Biochemist: What is the starting design, and how does it sit? The target is the electron transport protein SCO1/SenC from Bacteroidota, and the design is a 78-residue minibinder.

Target: MLTLLYSCNHSEKVITNKKETLPFYNTADFDAEWIDEKDSSYKKIHTIDSFSLQSQLGNVITKDSLDGNIYVANFFFSICPSICPKMTNNFKTLQDSFINNKQIKLVSFSVMPWVDSVKVLNEYAKRNHINPSKWYLLTGDKEEIYHLARTSFFAEKGLGLQKNSDEFLHTESMLLIDKKGRIRGIYNATQKPDIERVVDDIKVLMKE

Starting design: GREMRRYFYEEMREIAMRFMYLDERGLLDKKDEKRFRKKFEKFLDILYREDVSEEDFNELREILEEMREFLDRAEARA

Predicted complex (target, then binder):
Amino acid sequence: MLTLLYSCNHSEKVITNKKETLPFYNTADFDAEWIDEKDSSYKKIHTIDSFSLQSQLGNVITKDSLDGNIYVANFFFSICPSICPKMTNNFKTLQDSFINNKQIKLVSFSVMPWVDSVKVLNEYAKRNHINPSKWYLLTGDKEEIYHLARTSFFAEKGLGLQKNSDEFLHTESMLLIDKKGRIRGIYNATQKPDIERVVDDIKVLMKE
Amino acid sequence: GREMRRYFYEEMREIAMRFMYLDERGLLDKKDEKRFRKKFEKFLDILYREDVSEEDFNELREILEEMREFLDRAEARA
């Protein structure tokens, strides 16, 4: 007779709610913050800034174009000899996993827009079997991209534009962004277990 | 093959980083950027050919030399 009270009282509602949600990431420290909608801090959750950049097809992609979608974002450049091909292959796994989900996107921002023209990115997409309706490769104004990287995506260390080739810091990180432009996860794009984790986390966000 | 492509990737990356360094110092303008971008486009068109010949590798070397000379002239304006 007390067994029914155990089920109702202690486990199902509390555990289910906590295990079915994702934290928020509001600062460059990437400290996970578990924020409930009723919390006063919910209105202060960090969101991605506005931007206007060109895709590999030449059309303009903005923050408004992405709002309402769940997306995974990273930073790259087309002439990276080792790390970007690995990240591109892993992102292709994400693309293929959600090919039929119209609200799931991938977004890659170029950190070398002076090399990565629309033409260069279009050819890159073809060589790597990138579906342009699912996965945007974005280029444009360098200062706009670096501002986004620094202030919205907290990728300052990951830009990979240091002059010291031994200290080449690149964007190994990928970020999960929800439909309202909030950061919900951070992952290493070169690691297959992290790809599996972001797939699972996307499924959690789809239920929100 | 693959070793030669890695060489050209590294050389192009160094040139792209040098371009950024000079641009941050105000030594390059939008006309320079457009010219440099066209050189990179040609370089990548050759590098990504399925069958890259020895003549193609020689053309890649020539493009790199032209890009370096361009950057050298831009730096000399300082």

Structural biologist: All structures and binding effects here are inferred by computation, not observed. Binder helix 1 lies along target loops carrying F77, I79, P81, M112 and W114. Helix 2 meets target V115, S117, K119, V120 and R127. The best design so far serves as the template for each candidate.

Biochemist: What happens with A16M/R18W/M20F/R37Y?

Structural biologist: It comes out far behind in the prediction, with no reliable placement. In the template, A16's backbone hydrogen-bonds to target W114, M20 rests against W114 and L161, and R37 bonds to the target's P113 backbone; R18 has no steady partner. Added bulk may crowd this loop.

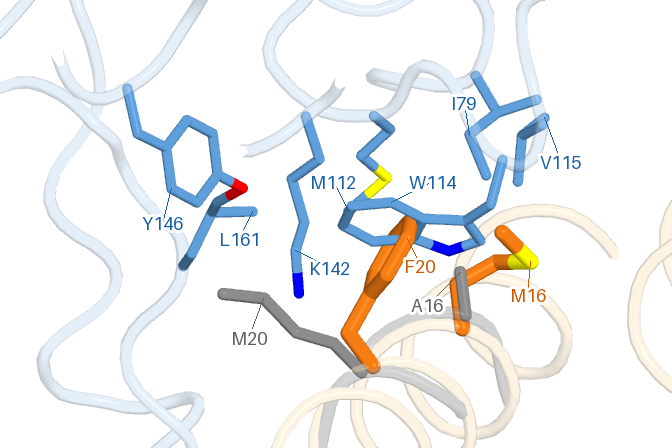
M20F and A16M overlaid on the earlier pose near target M112 and W114, with old side chains gray, new ones orange and target residues blue. Here and below, any dashes link polar atoms that lie close in one sampled model; only those that persist from model to model count as bonds in the text.

Biochemist: And A16K/E41D/D45E/Y48N?

Structural biologist: It is far inferior by the score, and its position is uncertain. Lysine puts a long, charged chain beside target W114. The other mutations alter partners of target S117, K119 and R127, so the cause is unresolved.

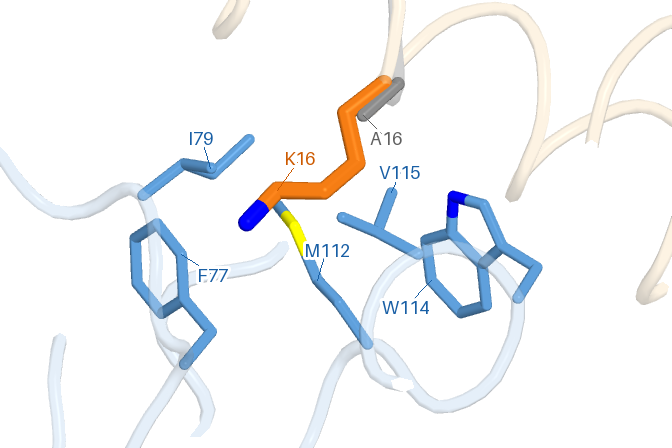
A16K overlaid on the earlier pose near target M112, W114 and V115.

Biochemist: What about Y48F alone?

Structural biologist: It comes out about level in the prediction, so the template stays. Either ring lies against target R127, suggesting the hydroxyl adds little.

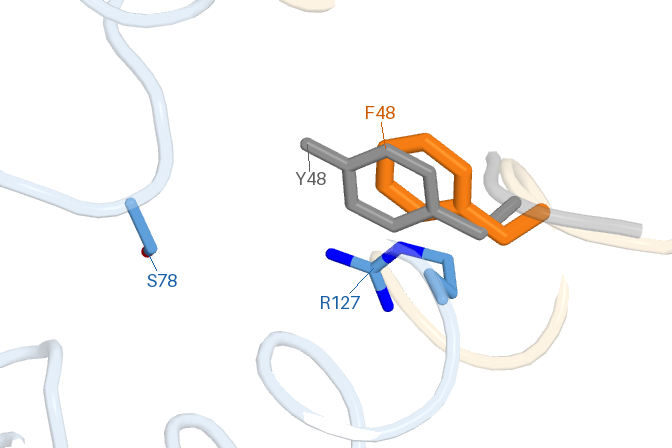
Y48F beside target S78 and R127.

Biochemist: And F19Y, on helix 1?

Structural biologist: That is predicted to strengthen binding, and it becomes the template. The ring still meets target W114, while binder E24 gains a salt bridge to target K142. The benefit may be indirect, since the hydroxyl shows no new bond.

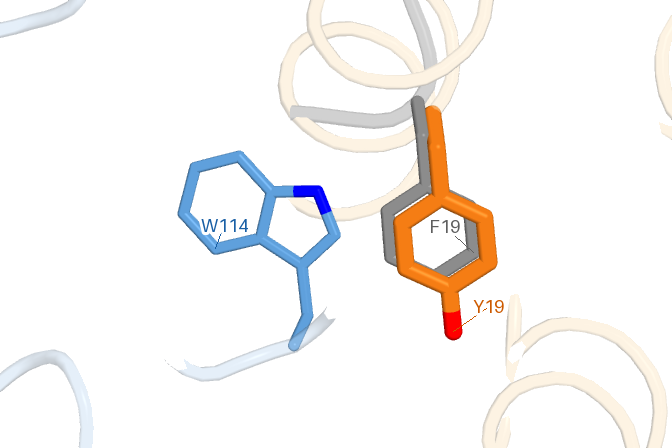
F19Y beside target W114.

Biochemist: How does R13E/E33P/F40R/L44F fare?

Structural biologist: It falls far behind in the prediction, without a dependable pose. F40 covered target I79, V115 and V120, an oily patch ill suited to arginine. R13's contact with target F77 and L44's with V120 are also at stake, and proline could disrupt helix 2.

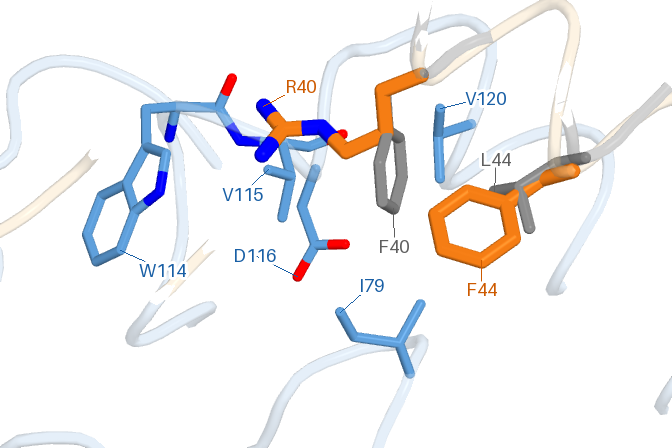
F40R and L44F overlaid on the earlier pose near target I79, V115 and V120.

Biochemist: What about D23Y/F40L/E41R/D45N?

Structural biologist: Predicted binding is much weaker, and no placement is convincing. E41 and D45 both met target K119, so replacing these acids with arginine and asparagine could turn attraction into repulsion. Losing F40's ring may contribute; D23 only grazed target K142.

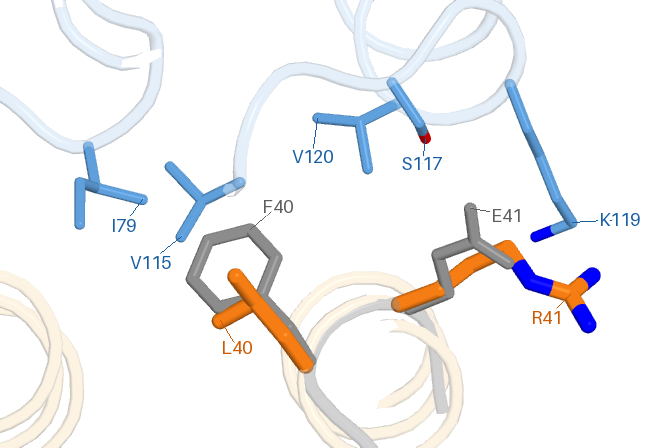
F40L and E41R overlaid on the earlier pose near target V115, S117 and K119.

Biochemist: And A16R/R37S/L44A/D45A?

Structural biologist: By the score it is far inferior, again with an uncertain pose. Arginine may not fit where A16 sat against target M112. The shortened side chains probably cannot reach the target's P113 and W114 backbone, V120 or K119 as before.

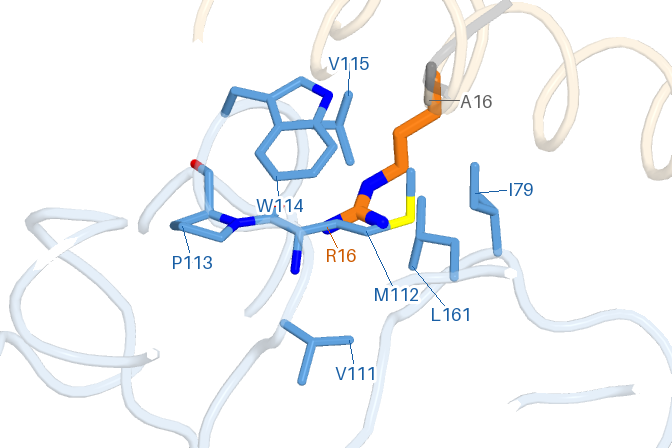
A16R overlaid on the earlier pose near target M112, P113 and W114.

Biochemist: What does Y9F/Y19V/E24Q/Y48A do?

Structural biologist: It comes out behind in the prediction. F9 and V19 retain target I79 and W114, respectively, but A48 lets go of R127. Q24 trades the target K142 salt bridge for the G160 backbone and F168. The binder shifts, losing A16's bond to target W114, and no single mutation can be blamed.

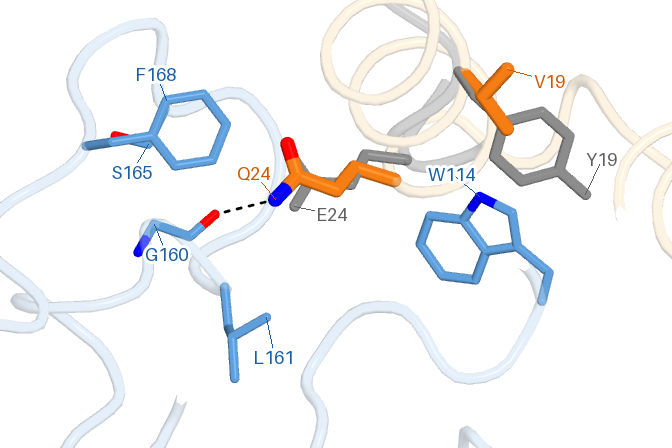
E24Q and Y19V near target W114, G160 and F168, with the old binder laid onto the new pose.

Biochemist: And R13F by itself?

Structural biologist: It is predicted to strengthen binding greatly and becomes the template. Arginine lay against target F77; phenylalanine reaches F77, I79 and P81, a nonpolar surface that probably suits a ring better than a charge. Binder Y9 also gains a hydrogen bond to the target's I79 backbone, although F40 loses target I79 and V120.

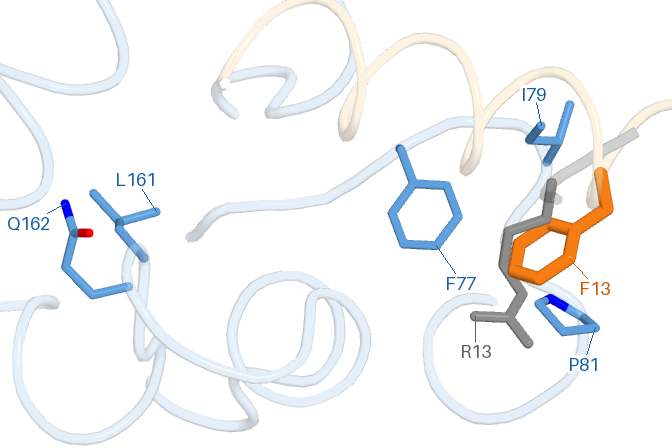
R13F beside target F77, I79 and P81.

Biochemist: How about A16F/E24Y/F36M/Y48Q?

Structural biologist: It is far inferior by the score. F16 reaches target F77, V111, M112 and W114, and Y24 bonds to target E156. But the binder moves: F13 leaves target I79, M20 leaves W114 and Q48 no longer holds R127. The new contacts apparently do not repay that rearrangement.

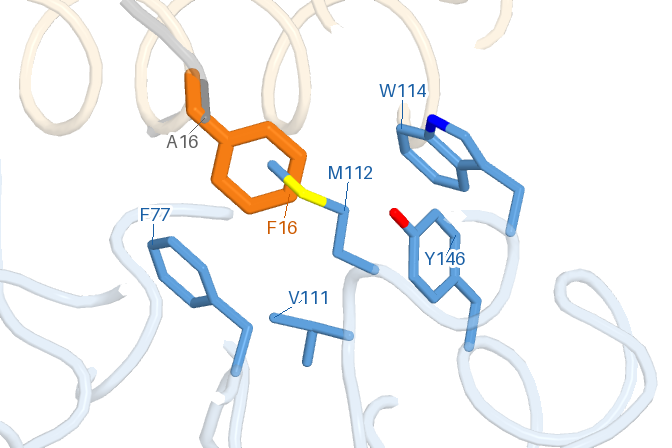
A16F near target F77, M112 and W114, with the old binder laid onto the new pose.

Biochemist: What does R37Y do alone?

Structural biologist: Predicted binding weakens sharply, and no trustworthy pose emerges. Arginine bonded to the target's P113 backbone while lying along W114 and S117. A rigid ring probably cannot reproduce that flexible reach.

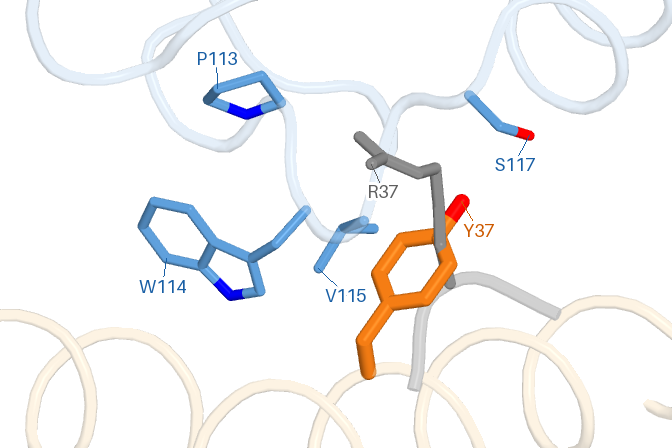
R37Y near target P113, W114 and S117.

Biochemist: And F40Y?

Structural biologist: The prediction puts it behind. The ring moves from target W114 and V115 to I79, V115 and V120. As the binder shifts, F13 loses target I79, Y9 its backbone bond and D23 its salt bridge to target K142. In this setting, the hydroxyl seems to require a less favorable seating.

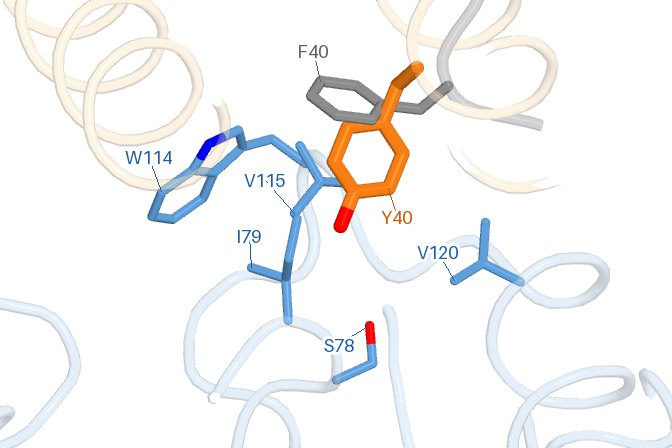
F40Y near target I79, W114, V115 and V120.

Biochemist: What about E41Q?

Structural biologist: It is predicted to weaken binding greatly. Glutamine keeps the hydrogen bond to target S117 but leaves K119 and V120 for the W114 and V115 backbone, and the pose shifts. Glutamate's charge near that lysine may help align helix 2.

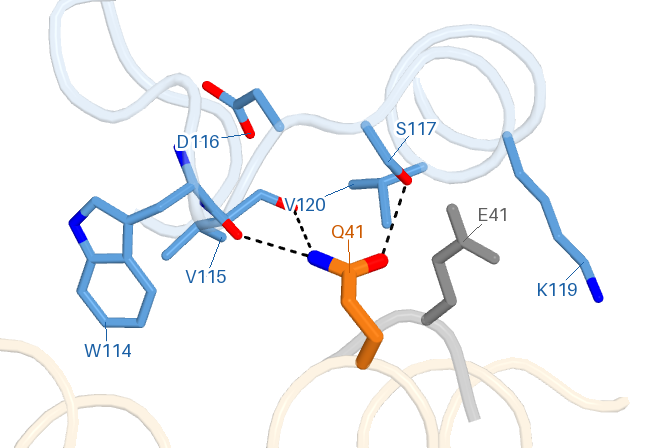
E41Q near target V115, S117 and K119.

Biochemist: And D23E/R37K/F40I/E41D?

Structural biologist: It lands far behind in the prediction, with the binder displaced. E23 loses target K142, K37 loses the P113 bond, I40 keeps only V115, and D41 keeps only S117. Preserving charge is apparently insufficient when length and shape change.

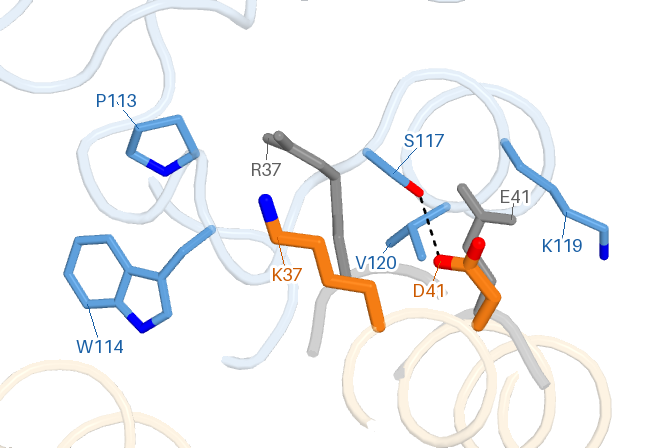
E41D and R37K near target P113, S117 and K119.

Biochemist: How does E41P fare?

Structural biologist: It is far inferior by the score, with no secure placement. Proline cannot supply glutamate's hydrogen bond to target S117 or its charge near K119, and may kink helix 2.

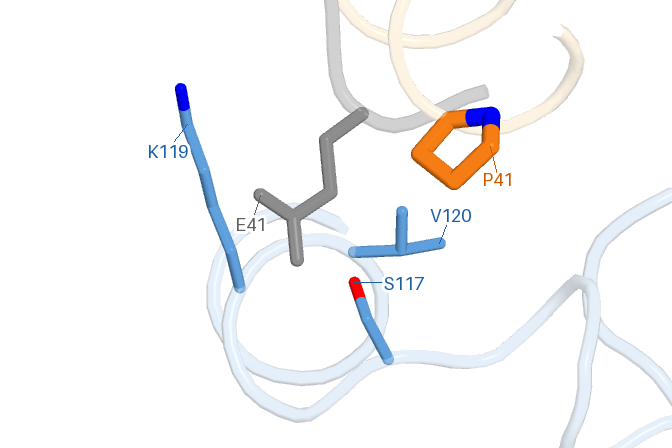
E41P near target S117, K119 and V120.

Biochemist: What about F13L/M17R/M20N/E41H?

Structural biologist: Predicted binding is much weaker. R17 moves from target S165 to L161 and F168, and N20 hydrogen-bonds to target W114 and K142. However, L13 loses target F77, and H41 abandons S117 and K119. Those losses plausibly outweigh the gains.

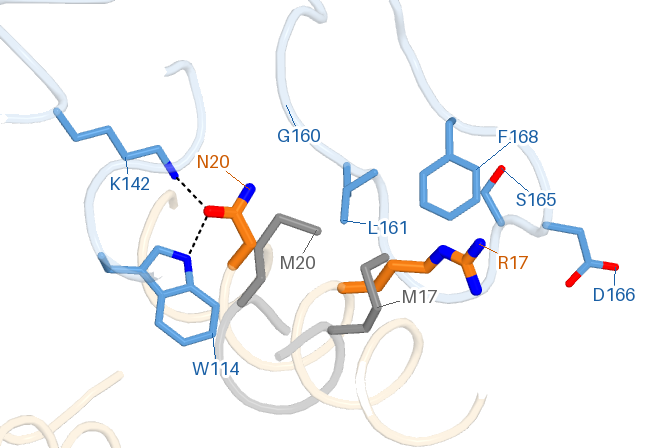
M20N and M17R near target W114, K142, L161 and F168.

Biochemist: And Y9L/Y19Q/F40Y/Y48F?

Structural biologist: It comes out ahead in the prediction and becomes the template. L9 covers target I79 and P81 without tyrosine's backbone bond. Q19 keeps target W114, Y40 keeps W114 and V115, and F48 keeps R127. Binder F13 moves off target I79 and P81 and gains M112. F40Y was unfavorable alone and Y48F neutral, so context seems to matter, but the contacts do not explain the gain.

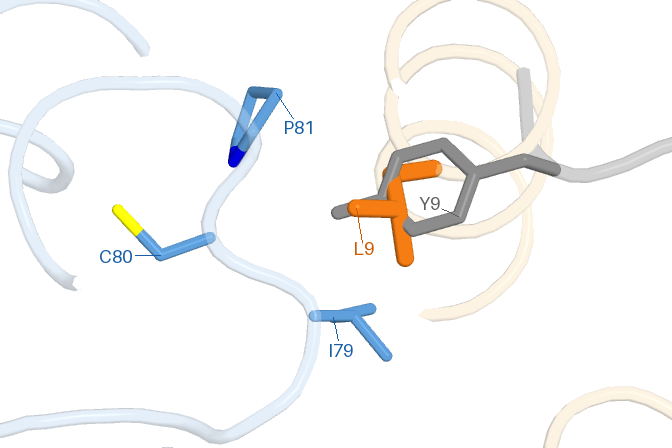
Y9L beside target I79, C80 and P81.

Biochemist: Which design is best overall?

Structural biologist: That last candidate, which carries Y9L/R13F/F19Q/F40Y/Y48F relative to the start. It is far superior to the start by the score, and its interface is confidently predicted.

Final design: GREMRRYFLEEMFEIAMRQMYLDERGLLDKKDEKRFRKKYEKFLDILFREDVSEEDFNELREILEEMREFLDRAEARA

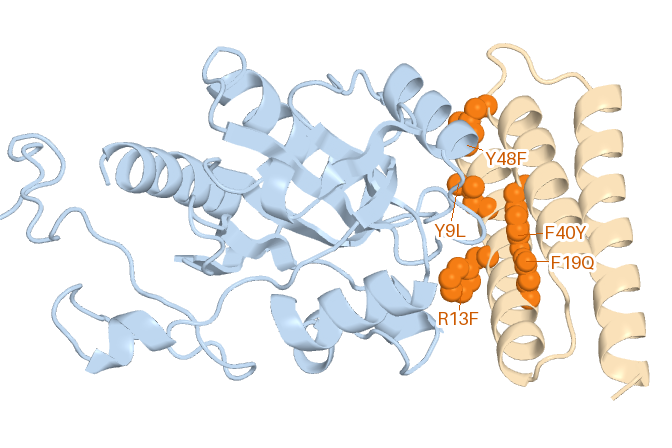
The final complex, with the target pale blue, the binder pale orange and side chains that differ from the start as orange spheres.

Biochemist: So what does this target want from a binder?

Structural biologist: The predictions favor nonpolar cover for its loops. On helix 1, that means phenylalanine at 13 against target F77 and M112, with L9 and M12 over target I79. Alanine at 16 and methionine at 20 sit by target W114, while position 19 can be aromatic or polar. E24 pairs with target K142.

On helix 2, they favor arginine at 37 and glutamate at 41 around target S117, with the acid near K119. They also favor a ring at 40 against target W114 and V115, leucine at 44 against V120, and a ring at 48 against R127. Tyrosine at 40 was favored only alongside other mutations.

The clearest things to avoid are tyrosine at 37 and replacing E41. Larger residues at 16 also look risky, though they appeared only in combinations.